User: Which surface of the target, a DUF427 domain-containing protein, does this 66-residue minibinder cover?

Target: MKAVWKGATLAESEKTAVVENNHYFPPDSINKEYFRGSDKHTICPWKGKASYYHIIVGDQLNADAAWYYPAPKKAAAHIKNYLAFWHGVEVRE

Starting binder: SEEDELYEELMTFSGEERNELYAELKEEARRQGYPPPPPAEGFAYFFRVIPRRAAELIRERAARRR

Here is the predicted structure of the unmutated complex.
Amino acid sequence: MKAVWKGATLAESEKTAVVENNHYFPPDSINKEYFRGSDKHTICPWKGKASYYHIIVGDQLNADAAWYYPAPKKAAAHIKNYLAFWHGVEVRE
Amino acid sequence: SEEDELYEELMTFSGEERNELYAELKEEARRQGYPPPPPAEGFAYFFRVIPRRAAELIRERAARRR
């Protein structure tokens, strides 16, 4: 699986987990240079509190386009710190 | 709570069944005029915006399992 935006490979792994139709990428498969911390958080009652990253490719910004669970509840323990993508990021084989 | 019990039931499904159900609920919410779900919210979105329909579909799929 690859996560691609504006021609940049943001993540690549054969070991993604699929939860609620989202591919979650292992933290060691992430190209960290494209990511900046965000203050956005959302709460799922069962997965826990999601934190977000902005994605930056060159001078292009995709705000809050990735999320992860740094302290997941039991239902999301298997994807702790895994990163999932939305907001126009392409996820493909 | 009823939502907790439904969520526990969902966790007994295969990953493929949960993904199929998620796609079905997403389409149902869209047809009813709700915005696309924030993806980090997951199934919790459907319990909030279409709670009766979410419960019906979860229970129907649970009843078909053997």

Reply: It covers a patch of strands and loops where tryptophan and tyrosine rings lie beside a polar stretch of glutamate and asparagines. Every structure and outcome here is computed, not measured. Each candidate is compared with the template, meaning the best design so far.

User: What does Tyr22Asn/Gly42Lys/Phe47Trp do?

Reply: It is expected to reduce affinity. In the template, binder Tyr22 rests against target Glu20 and Asn21, Gly42 grazes target Glu20 and Lys47, and Phe47 meets target Trp46. The candidate has no reliable pose, and the replacements' effects cannot be separated.

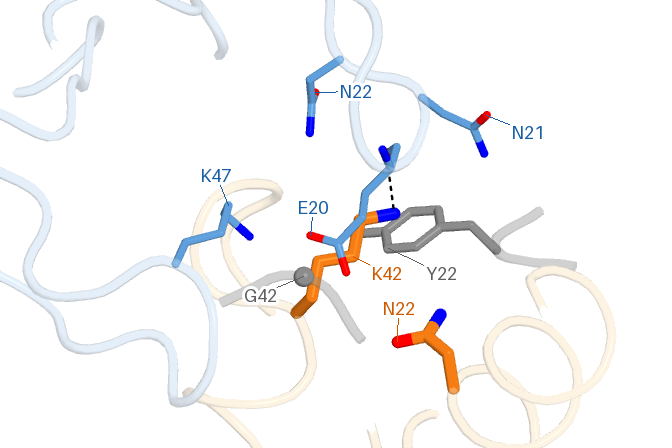
Gly42Lys and Tyr22Asn, with old side chains gray, new ones orange, and target Glu20, Asn21, Asn22 and Lys47 blue. The close-ups each come from a single predicted structure, whose polar contacts are dashed; the discussion ignores those that don't recur across predictions.

User: And Tyr34Phe?

Reply: Predicted affinity is essentially unchanged, so the template stays. This binder loop residue makes no lasting target contact with or without its hydroxyl.

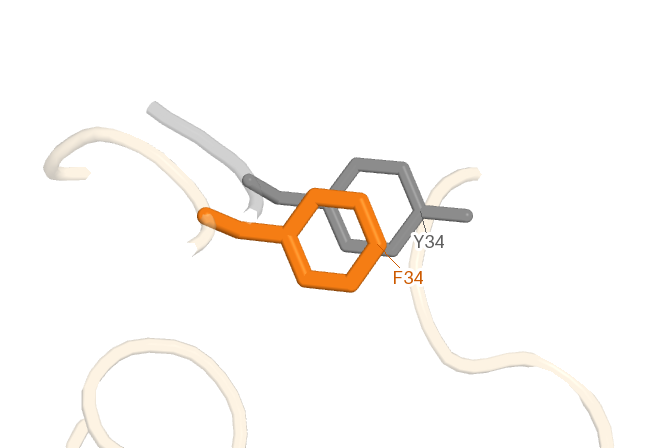
Tyr34Phe, with no target residue near enough to draw.

User: What about Ala40Gly?

Reply: The predicted effect is negative. The binder's loop residue Ala40 touches target Trp67, while its backbone hydrogen-bonds to target Lys47 and Tyr69. Glycine removes the methyl group and frees the backbone, which may explain why no dependable pose emerges.

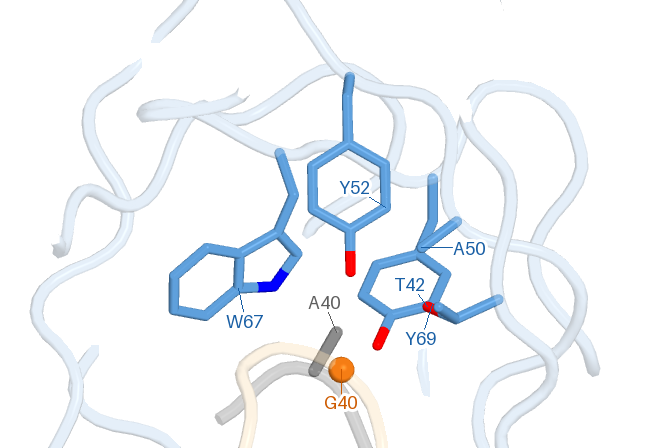
Ala40Gly near target Tyr52, Trp67 and Tyr69.

User: And Ala40Thr?

Reply: Predicted binding is about level, and alanine stays. Threonine keeps the contact with target Trp67 but loses the backbone hydrogen bonds. Binder Met11 gains contact with target Ala75, perhaps compensating.

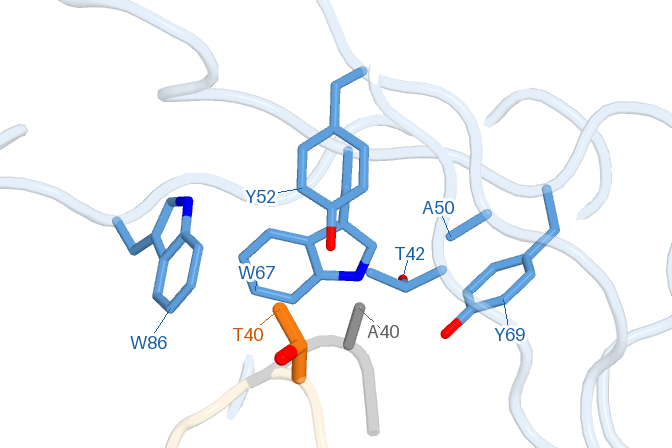
Ala40Thr near target Trp67, Tyr69 and Trp86.

User: How does Tyr7Val/Tyr22His/Pro39Tyr fare?

Reply: It is a poorer predicted binder, with no trustworthy placement. In the template, binder Tyr7 lies against target Trp46 and Ala75, and Pro39 against target Trp67 and Trp86. Valine shortens the reach, histidine offers a smaller ring, and tyrosine enlarges a compact loop residue; any could contribute.

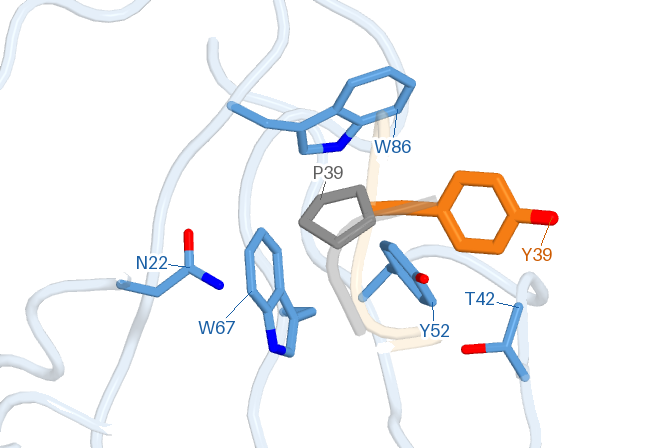
Pro39Tyr near target Asn22, Trp67 and Trp86.

User: What about Ala23Val/Gly42Gln/Phe43Tyr?

Reply: This is a predicted loss. Binder Ala23 only brushes target Asn21, while Phe43, in helix 3, meets target Glu20 through packing and a backbone hydrogen bond. Every replacement adds bulk near the interface, so crowding is plausible, but there is no reliable pose to confirm it.

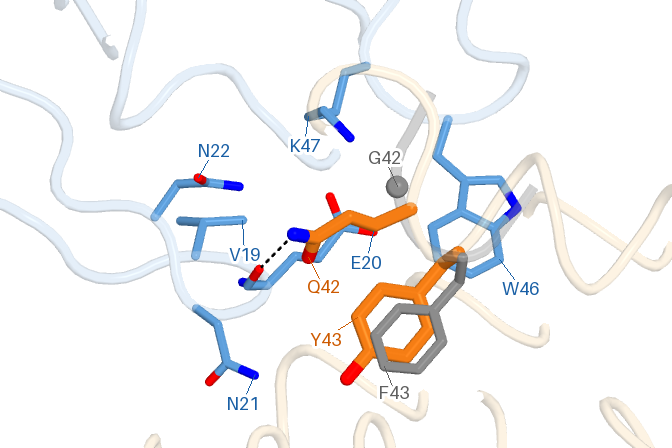
Gly42Gln and Phe43Tyr near target Glu20, Trp46 and Lys47.

User: And Tyr22Arg alone?

Reply: It is expected to reduce affinity. The helix 2 tyrosine lies against target Glu20 and Asn21, whereas the arginine candidate cannot be placed with confidence. Although arginine could pair with glutamate, a broad ring seems to suit this spot better than a flexible positive charge.

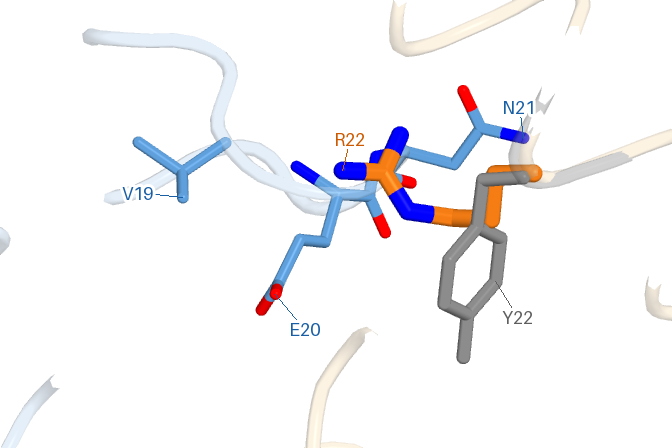
Tyr22Arg laid onto the template's pose, near target Val19, Glu20 and Asn21.

User: What does Tyr7Gln do?

Reply: It gives a predicted loss and leaves the pose uncertain. Glutamine can hydrogen-bond but has no aromatic face, which probably matters where the binder's helix 1 covers target Trp46 and Ala75.

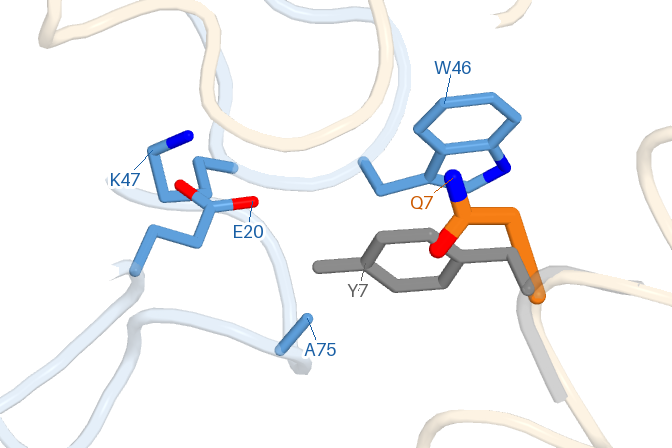
Tyr7Gln laid onto the template's pose, near target Trp46 and Ala75.

User: How about Glu3Phe/Tyr22Ala/Glu41Gly?

Reply: The predicted effect is negative, with no settled pose. In the template, binder Glu3 contacts target Trp46, and Glu41 skims target Cys44 and Lys47. Removing the binder's Tyr22 ring is a reasonable suspect, though this candidate does not isolate it.

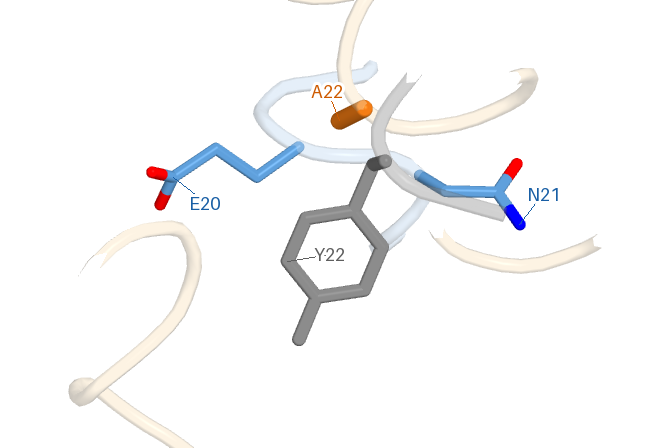
Tyr22Ala near target Glu20 and Asn21.

User: And Ala40Pro?

Reply: It is expected to enhance affinity and becomes the template. Proline gives up alanine's backbone hydrogen bonds but reaches target Trp86 as well as Trp67. Its ring probably suits those aromatic faces while stiffening the loop.

The pose also shifts. Binder Met11 and Arg18 now meet target Trp46, and Tyr7 trades target Ala75 for Pro45. Binder Asp4 loses its hydrogen bond to Trp46, and Ala44 its packing there.

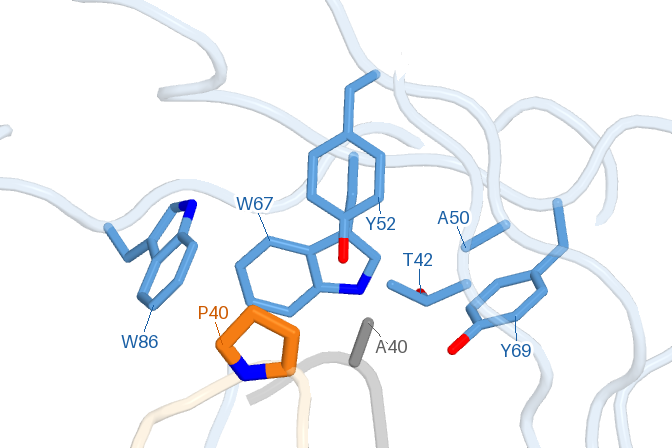
Ala40Pro near target Trp67, Tyr69 and Trp86.

User: What about Phe43Asp?

Reply: That is a large predicted loss. In the template, binder Phe43 lies against both Glu20 and Trp46 of the target. Aspartate removes the ring and would put a negative charge near the glutamate, either of which could explain the lack of a credible pose.

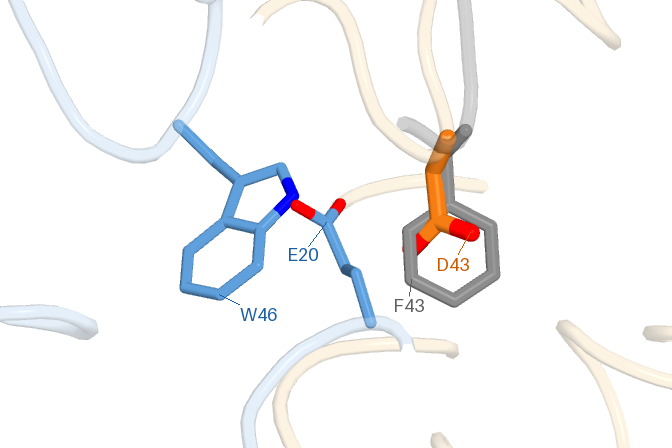
Phe43Asp near target Glu20 and Trp46.

User: And Arg18Leu/Pro40Gly/Ile50Tyr?

Reply: This candidate is a far poorer predicted binder and cannot be reliably placed. It removes the arginine lying on target Trp46 and the proline lying on target Trp67 and Trp86. Binder Ile50 has no steady contact, making it a less likely cause, though not an excluded one.

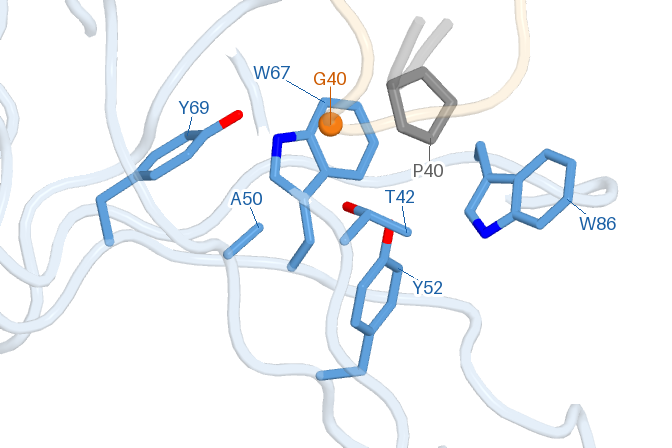
Pro40Gly near target Tyr52, Trp67 and Trp86.

User: How does Phe13Met/Tyr34Phe/Pro37Ala fare?

Reply: It brings a predicted gain, and all three replacements enter the template. None of these binder loop positions steadily touches the target before or after, and binder Asn19 loses a hydrogen bond to the backbone of target Glu20. The contacts do not explain the gain, and no single replacement can be credited.

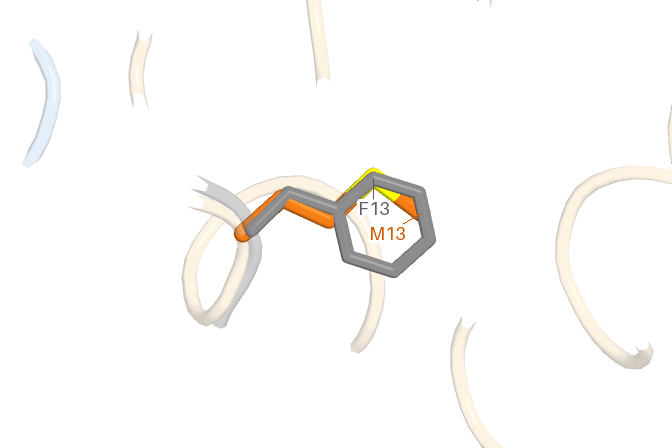
Phe13Met, with no target residue near enough to draw.

User: What about Leu10Val/Arg18Tyr/Gly42Tyr?

Reply: It is expected to reduce affinity sharply. In the template, binder Arg18 lies on target Trp46 and hydrogen-bonds to the backbone of Ala75, while binder Leu10 and Gly42 just graze target Trp46 and Glu20, respectively. Losing arginine's contacts or crowding the loop could be responsible, but the new pose is unresolved.

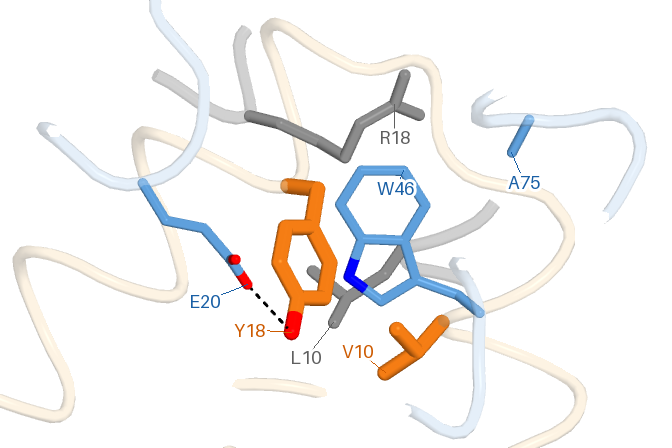
Arg18Tyr and Leu10Val near target Glu20, Trp46 and Ala75.

User: And Ile58Val?

Reply: The predicted effect is positive, so valine joins the template. It trims a methyl group from the binder's helix 4. Neither residue makes lasting contact with the target, so the interface offers no explanation.

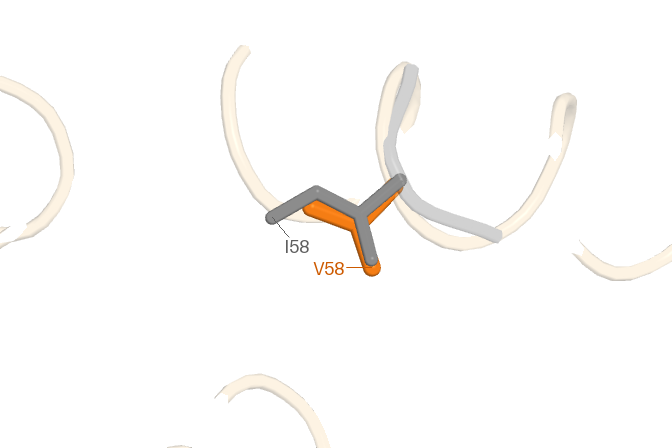
Ile58Val, with no target residue near enough to draw.

User: What does Pro40Ala do?

Reply: It makes a much poorer predicted binder. Alanine still touches target Trp67 but no longer Trp86, suggesting that proline's wider contact, its rigidity, or both are important.

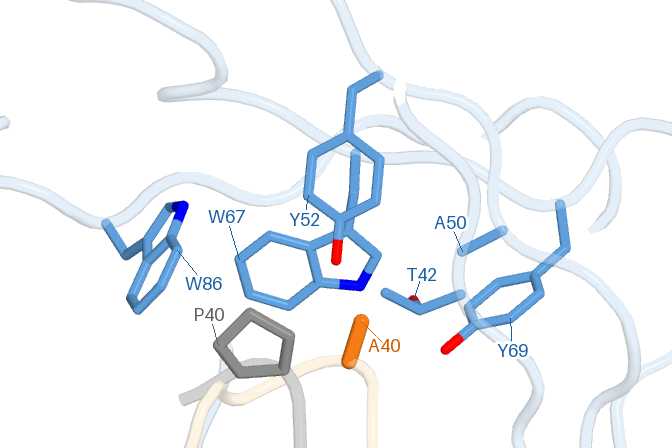
Pro40Ala near target Trp67, Tyr69 and Trp86.

User: And Pro40Gly?

Reply: The predicted loss is large, and no convincing pose remains. Glycine offers target Trp67 and Trp86 no side chain and probably loosens the binder's loop.

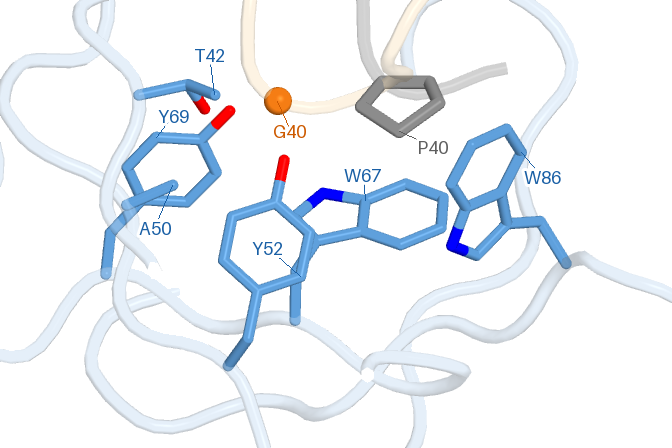
Pro40Gly near target Trp67, Tyr69 and Trp86.

User: Which design is best overall?

Reply: The one carrying Phe13Met/Tyr34Phe/Pro37Ala/Ala40Pro/Ile58Val. It is a far better predicted binder than the start, with a confidently modelled interface.

Its sequence: SEEDELYEELMTMSGEERNELYAELKEEARRQGFPPAPPPEGFAYFFRVIPRRAAELVRERAARRR

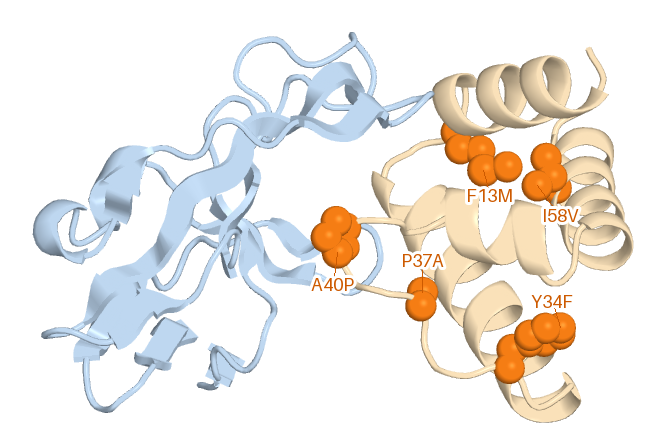
The final complex, with the target pale blue, the binder pale orange and side chains that differ from the start as orange spheres.

User: What does this target want from a binder?

Reply: The predictions favor prolines at binder positions 39 and 40 against target Trp67 and Trp86, with the clearest evidence at 40. Around target Trp46, they favor the rings of binder Tyr7 and Phe43, accompanied by the long side chains of Met11 and Arg18, neither of which is tested alone.

Along the polar stretch, they favor binder Tyr22 against target Glu20 and Asn21. Hydrogen bonds complete this edge, joining binder Asn19 to the backbone of target Val18, and the backbones of binder Pro39 and Phe43 to target Asn22 and Glu20, respectively.

They disfavor glycine or a return to alanine at binder position 40, and glutamine at 7, arginine at 22 or aspartate at 43 in place of the rings. Larger residues at 42 appear only in combinations with predicted losses, a weaker warning. Replacements away from the interface can also raise predicted affinity, for reasons the contacts do not reveal.